The target was a bacterial type II toxin-antitoxin system mRNA interferase toxin of the RelE/StbE family.

Target sequence: MKKKYIFSLTKNAEKQLADLEKDIRKRILKKLHFFQRQEDPLSSAKPLSHINAYRFRVGDYRIIVAKKDSNQLVILIVLKIGHRRDVYENFN

Starting nanobody, numbered sequentially along the chain: EVQLVESGGGLVQPGRSLTLSCAASGFTLSSNLFGWYRQAPGKQRELVAAINRLWNGYADSVKGRFTISRDNAKNSIYLQMNSLRPEDTALYYCAAIGDGGEDPYWGQGTQVTVSS

This is the structural model for those sequences.
């Protein structure tokens, strides 16, 4: 049975997204929607095995997600959004 | 207490349209992931559509025919079903799924029957 993917933002990720400039925020949201519609959105992501997560890239920005399966949905939970230099902070 | 109440089901002819409603109480829609699922007799429950604050998605069998929507002021979720086919006949359930994938709350279901 073919699974369907949907992105979901944590409160932390919503705040990080809201703190970005408007044009950057819009570009990230548009690209996430594009990834969501692919047959396998995670094929566009890099696995981060040390933290059991996946990384999407939009320009200089990185989107860190966790995967959760629930009732024929694959929920891509956005944990962090940030500039490539900063996004890995606080995973310790 | 969290409750989901579906309505709007009925008997319709093939090719016609029907709108399902899901009224939610005990929480607000702005923070949750919701889905419409359906179960035909003798079959497993299957996803039809899902929606959250930002995005939505559809099963391939209904894409282009069905539209999921939400009205935060009425705390309600809708499923607009166009171009109905006999294979759309099923008991339709609304489900509240946590944004982190927590166990869903389910409604009781509303029957849709598409027959000549």
């Amino acid at each position: 049975m073919k699974k369907k993917y949907i992105f979901s933002l944590t409160k932390n990720a919503e705040k990080q997204l809201a703190d970005l400039e408007k044009d950057i925020r819009k570009r990230i949201l548009k690209k996430l929607h594009f990834f969501q519609r692919q047959e396998d959105p995670l094929s566009s992501a890099k696995p981060l095995s040390h933290i059991n997560a996946y990384r999407f890239r939009v320009g200089d920005y990185r989107i860190i997600v966790a995967k959760k399966d629930s009732n024929q949905l694959v929920i891509l939970i956005v944990l962090k959004i940030g500039h490539r230099r900063d996004v890995y902070e606080n995973f310790n | 207490e969290v409750q989901l109440v579906e309505s709007g089901g009925g008997l319709v002819q093939p090719g016609r349209s029907l709108t399902l409603s899901c009224a939610a109480s005990g929480f607000t829609l702005s923070s949750n992931l919701f889905g419409w699922y359906r179960q035909a007799p003798g079959k497993q429950r299957e996803l039809v559509a899902a929606i959250n604050r930002l995005w939505n998605g559809y099963a391939d069998s209904v894409k282009g025919r069905f539209t999921i929507s939400r009205d935060n002021a009425k705390n309600s979720i809708y499923l607009q079903m166009n171009s109905l086919r006999p294979e759309d006949t099923a008991l339709y359930y609304c489900a509240a799924i946590g944004d982190g994938g927590e166990d869903p709350y389910w409604g009781q279901g509303t029957q849709v029957t598409v027959s000549s």

All structures and binding outcomes here were predicted rather than measured.

The first trial made the substitution L33Y in the binder's CDR1, where the leucine lay against I6, L73 and I75 on the target's strands. The variant's predicted engagement with the target faded sharply. No reliable complex emerged, so the tyrosine's contacts were unknown, though its ring may have been too bulky for this aliphatic patch. The starting sequence remained the working design.

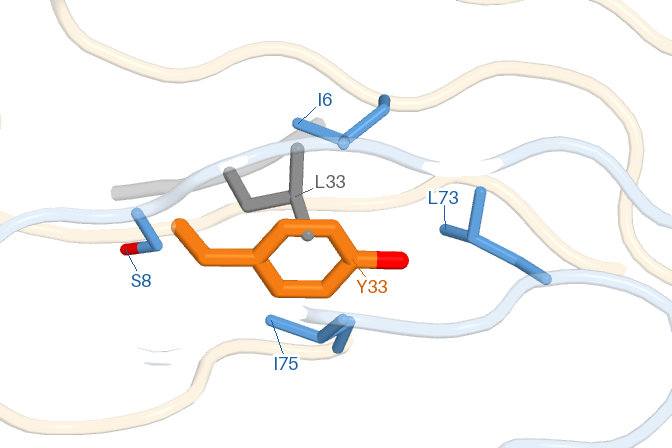
Binder substitution L33Y, with the old side chain in gray, the new one in orange, and target I6, S8, L73 and I75 in blue. Throughout, dashed lines are the polar contacts of just the one model drawn; only those that persist from model to model count as bonds in the text.

The second trial combined R53G, W55Q and N56G in CDR2. Binder R53 had formed a salt bridge with target E14, W55 had rested against target F7, L29, L32, H33 and Q36, and N56 had made a backbone hydrogen bond to that same Q36. Predicted affinity was greatly reduced, and the set was dropped. The nanobody could not be placed with confidence. Losing a charge pair, losing a large aromatic surface and loosening the loop with glycines could each have contributed.

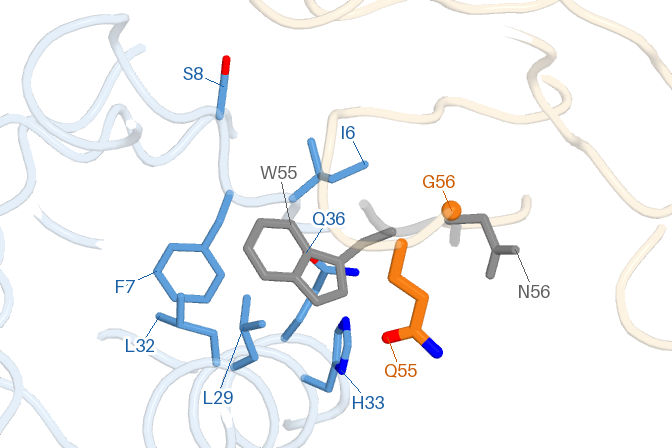
W55Q and N56G, with target I6, F7, L29, L32, H33 and Q36.

Next, W55E was joined by G101K and E102H in CDR3. The tryptophan had spanned a target strand and helix, whereas G101 had only grazed target K68, S70 and I75, and E102 only S70. The variant was modelled as a severely compromised binder and was discarded. It had no dependable binding mode. A carboxylate on a largely hydrophobic surface seemed the likeliest culprit, but the CDR3 substitutions could not be cleared.

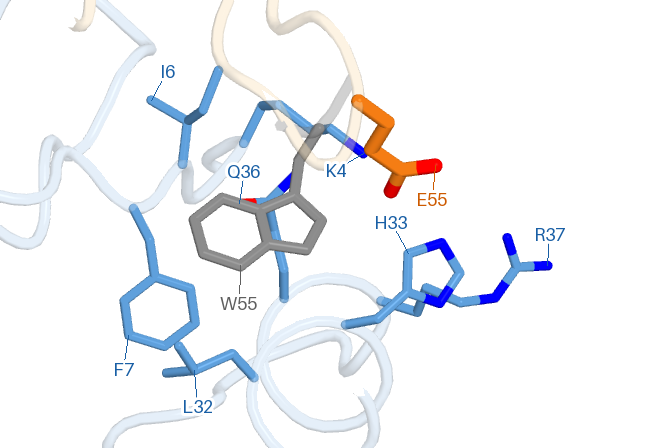
W55E, with target I6, F7, L32, H33 and Q36.

The fourth trial, A59D, changed a CDR2 alanine that just brushed target K4. By the prediction, A59D probably impaired binding, so alanine stayed. The aspartate also only brushed the lysine and formed no salt bridge. The contacts did not explain the loss, although they showed that opposite charges placed near each other need not pair.

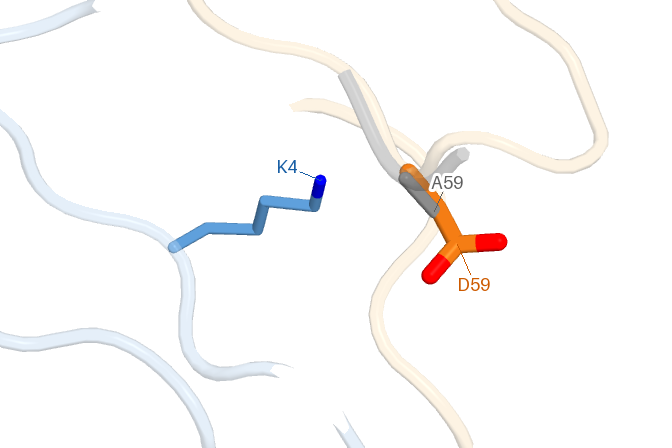
A59D, with target K4.

The fifth trial brought together N52T in CDR2 with G100D and G101T in CDR3. N52 had hydrogen-bonded to the backbone of target F7, while the glycines had between them skimmed target K68, S70, I75 and I77. The combination seemed to hurt predicted binding badly and was set aside. T52 leaned on target I6 and S8 without the F7 bond, D100 found no stable partner, and T101 made a backbone hydrogen bond to target K68. Elsewhere, binder L33, N56 and D60 lost their respective contacts with target I6, Q36 and K2. The interface may have shifted as a whole, though no single substitution could be blamed.

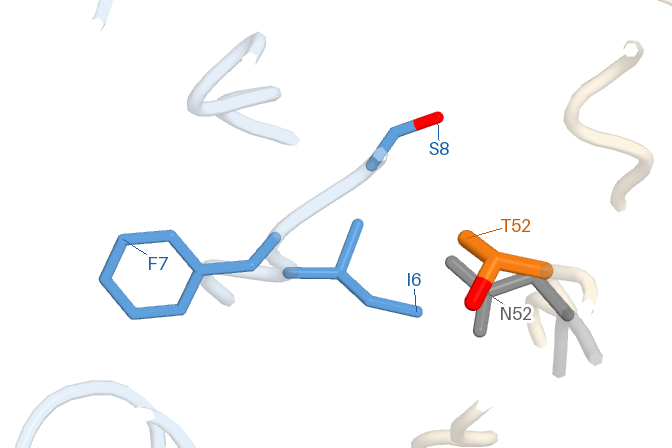
N52T, with target I6, F7 and S8.

The sixth trial, L33V, returned to the CDR1 leucine over target I6, L73 and I75. In the model, engagement with the target likely intensified, and this variant became the working design. Valine kept only the I75 contact, while binder N52 now settled against target I6. A shorter side chain may have let neighboring CDR2 seat more closely, which would also fit the result with tyrosine.

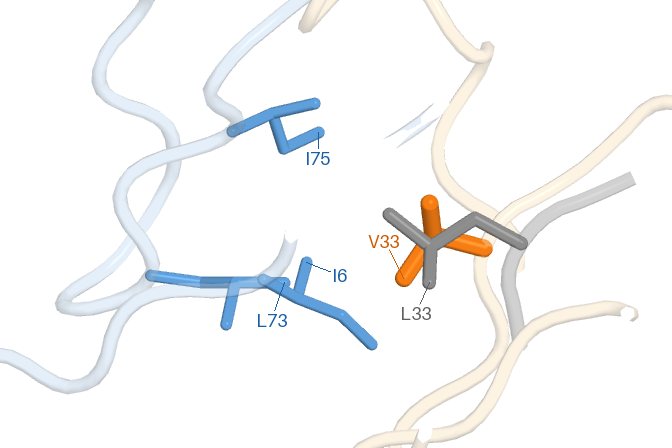
L33V, with target I6, L73 and I75.

D99V then replaced a CDR3 aspartate in glancing contact with target S8, L9, I75 and I77. Computed affinity was essentially unchanged, and the substitution was not kept. The valine nestled against target I77. Binder W55 and W106 gained contact with target L9 and N71 respectively, and binder G98 made a backbone hydrogen bond to target K68. However, binder N56 lost its bond to target Q36, perhaps offsetting these gains.

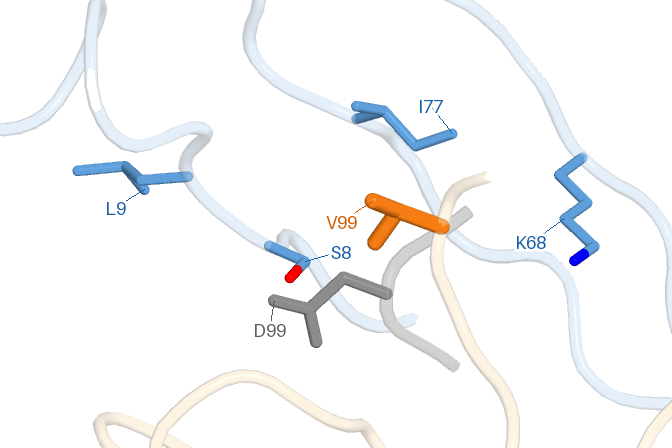
D99V, with target S8, L9, K68 and I77.

The eighth trial made L54Y in CDR2, where the leucine lay on target L9. The variant behaved in the prediction as a much weaker binder, and leucine stayed. Yet the tyrosine touched target L9, E14 and L29 and hydrogen-bonded to E14, so its contacts alone did not account for the drop. It may have crowded binder W55, which also used target L29, or competed with binder R53 for the glutamate.

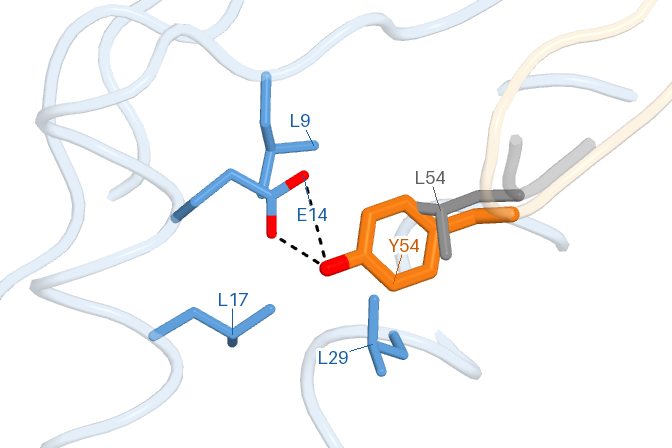
L54Y, with target L9, E14, L17 and L29.

W55V changed only the CDR2 tryptophan, which in the working design covered target I6, F7, L29, L32, H33 and Q36. It was predicted to impair binding severely and was rejected. No trustworthy arrangement of the two proteins was found. Valine is hydrophobic but short, and presumably could not bridge the strand and helix as a broad ring did.

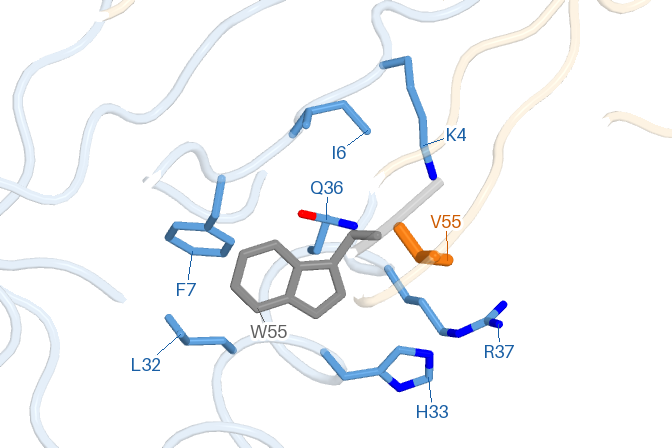
W55V, with target I6, F7, L32, H33 and Q36.

The tenth trial, V33W, replaced the CDR1 valine resting on target I75. The change seemed to hurt modelled binding greatly, and valine was retained. The placement was too uncertain to read contacts from. With tyrosine and tryptophan both disfavored and valine preferred to leucine, limited room was the simplest interpretation.

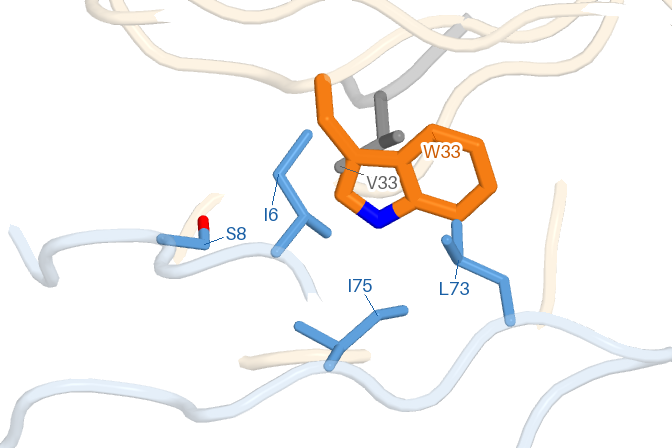
V33W, with target I6, S8, L73 and I75.

W55F next altered the CDR2 ring lying between target I6 and F7 on the strand and L29, L32, H33 and Q36 on the helix. Predicted engagement intensified, and F55 joined V33 in the working design. Phenylalanine gave up target L29, picked up L9 and preserved the rest, while binder L54 gained a backbone hydrogen bond to target H33. The smaller ring apparently still filled the site while letting the loop approach the helix.

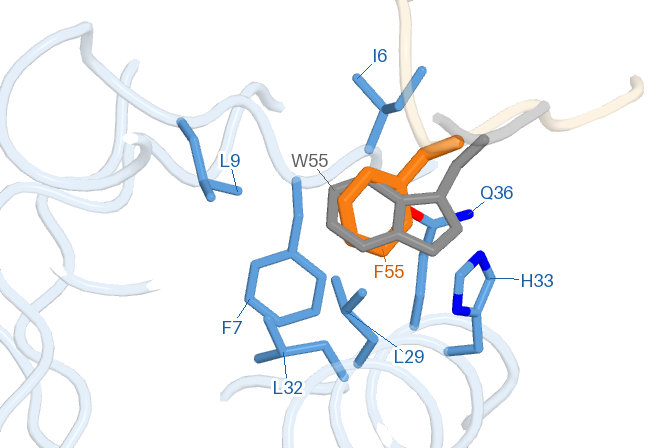
W55F, with target I6, F7, L9, L29, L32, H33 and Q36.

The twelfth trial, A50V, enlarged a CDR2 alanine that sat on target L73. Expected affinity was about the same, so alanine remained. Valine reached target I6 as well as L73, and binder Y58 gained a backbone hydrogen bond to target K4. There seemed to be room for a little more bulk, but no clear reward for it.

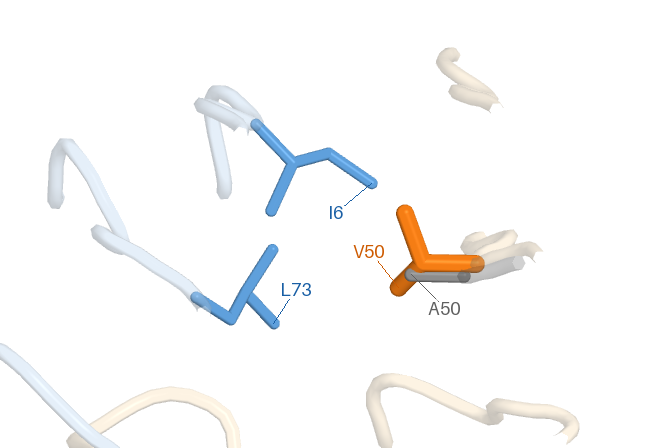
A50V, with target I6 and L73.

I97H changed a CDR3 isoleucine that lightly touched target S70, L73 and I75. The variant was modelled as a binder roughly equivalent to the working design and was not carried forward. Histidine pressed more closely on those residues and hydrogen-bonded to S70, and binder V33 regained contact with target I75. The cost of partly burying a polar ring may have cancelled the benefit.

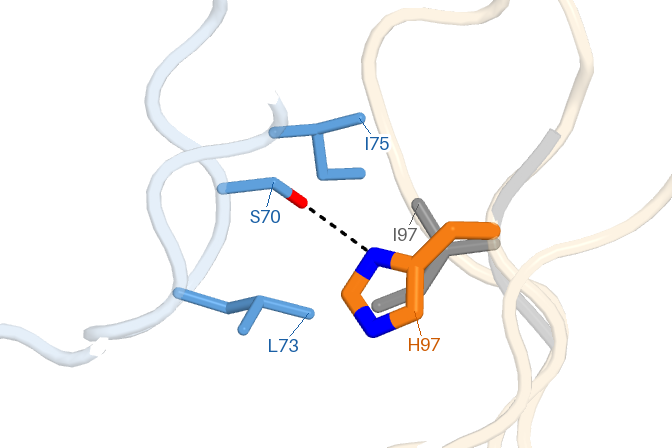
I97H, with target S70, L73 and I75.

The fourteenth trial repeated L54Y, now beside binder F55. The leucine had touched target L9 and made a backbone hydrogen bond to target H33. This time L54Y probably made no difference to predicted binding, and it was not adopted. Tyrosine kept both interactions and added contact with target E14 and L29. Only position 55 differed from the eighth trial, suggesting that phenylalanine, by vacating target L29, had left room that tryptophan did not.

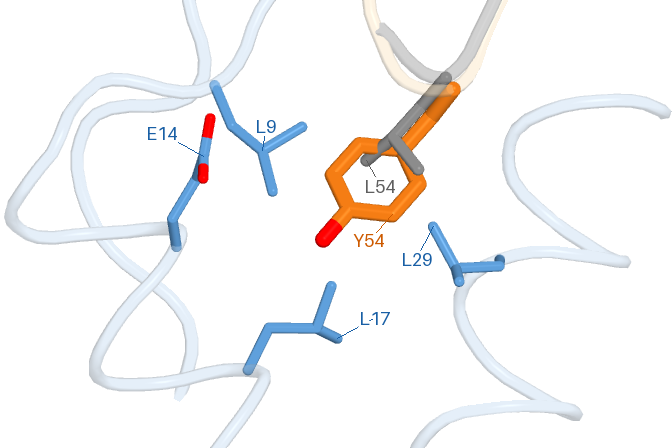
L54Y, with target L9, E14, L17 and L29.

A50L, F55S and G100E came together next. In CDR2, A50 had sat on target L73 and F55 on target I6, F7, L9, L32, H33 and Q36, while G100 in CDR3 had scarcely reached target K68 and I77. The set seemed to hurt computed binding badly and was discarded. No convincing complex formed. Removing the ring fitted the earlier losses at position 55, but the bulkier leucine or the new charge could also have mattered.

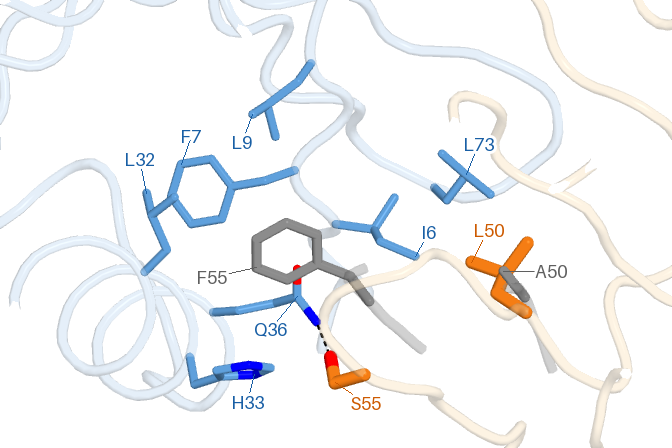
F55S and A50L, with target I6, F7, L9, L32, H33, Q36 and L73.

The sixteenth trial combined L54Y, N56T and G57T in CDR2. L54 had lain on target L9, L54 and N56 had made backbone hydrogen bonds to target H33 and Q36 respectively, and G57 had lacked a consistent partner. Modelled engagement likely intensified, and all three entered the working design. Y54 lay against target L9, L17 and L29, both backbone bonds persisted, and T57 lightly touched target K4, Y5, I6, Q36 and L73. Since L54Y alone had been neutral, one or both threonines seemed necessary. Their branched side chains may have stiffened the loop and turned the tyrosine from target E14 toward the more hydrophobic L17.

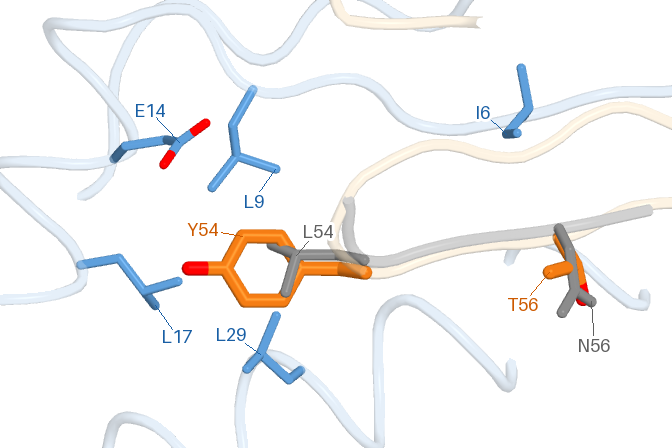
L54Y and N56T, with target I6, L9, E14, L17 and L29.

S31T changed a CDR1 serine with no persistent target contact. Predicted affinity was practically unchanged, and serine stayed. The threonine only just reached target K11, so the position was probably too peripheral for an added methyl group to matter.

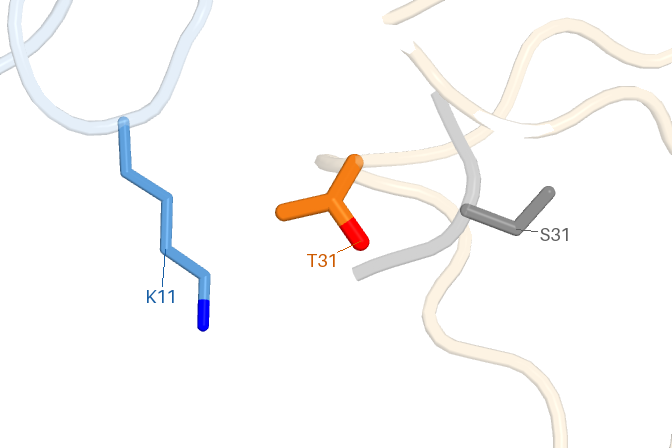
S31T, with target K11.

The eighteenth trial made F55L, T57A and Y58W in CDR2. F55 had covered target I6, F7, L32, H33 and Q36, T57 had skimmed the target surface around Y5 and I6, and Y58 had grazed target K4. The variant behaved in the model as a heavily compromised binder and was dropped. Leucine no longer reached target L32, while A57 and W58 made only faint contact. Binder Y54 lost its backbone bond to target H33, and binder K63 came near the like-charged target R37. Poorer filling of the aromatic site was a plausible cause, though F55L was never tested alone.

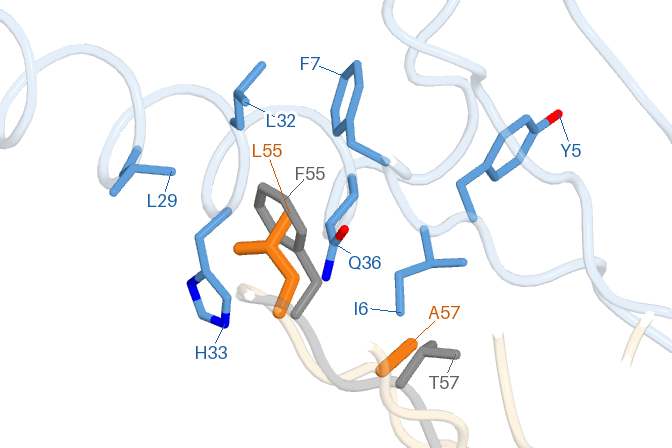
F55L and T57A, with target Y5, I6, F7, L32, H33 and Q36.

The best design overall came from the sixteenth trial. It carried L33V, L54Y, W55F, N56T and G57T, and was predicted to bind far better than the starting nanobody, with a confidently modelled interface.

Final sequence: EVQLVESGGGLVQPGRSLTLSCAASGFTLSSNVFGWYRQAPGKQRELVAAINRYFTTYADSVKGRFTISRDNAKNSIYLQMNSLRPEDTALYYCAAIGDGGEDPYWGQGTQVTVSS

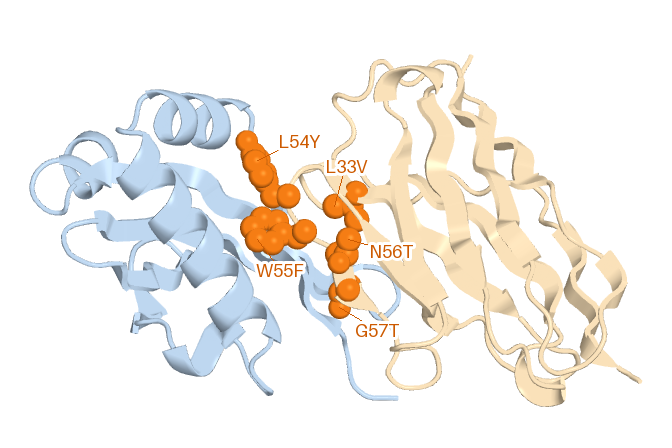
The whole final complex, with the target in pale blue, the binder in pale orange, and side chains that differ from the start as orange spheres.

Taken together, the predictions favored a binder anchored by CDR2 between the target's first strand and the adjoining helices. Binder position 55 needed an aromatic ring against target I6, F7, L32, H33 and Q36, with phenylalanine preferred to tryptophan. Position 54 suited leucine or tyrosine over target L9, but tyrosine was tolerated only beside F55 and was part of a gain only with T56 and T57. Position 33 favored a small aliphatic residue facing the target's strands, and position 50 accepted alanine or valine.

Around this core, the favored design kept binder N52 bonded to the backbone of target F7, backbone bonds from binder positions 54 and 56 to target H33 and Q36, and salt bridges from binder R53 and D60 to target E14 and K4. Binder I97 rested on target I75. Framework residues Y37, R45 and L47 held the target's N71 to L73 stretch, though they were never varied.

The predictions argued against large rings at binder position 33, aspartate at 59, and Y54 next to W55, and every variant lacking an aromatic residue at 55 fared far worse. Extra contacts at positions 31, 50, 97 and 99 brought no clear gain. What the models favored was side chains sized to fit both the target's hydrophobic surface and their own neighbors in the loop.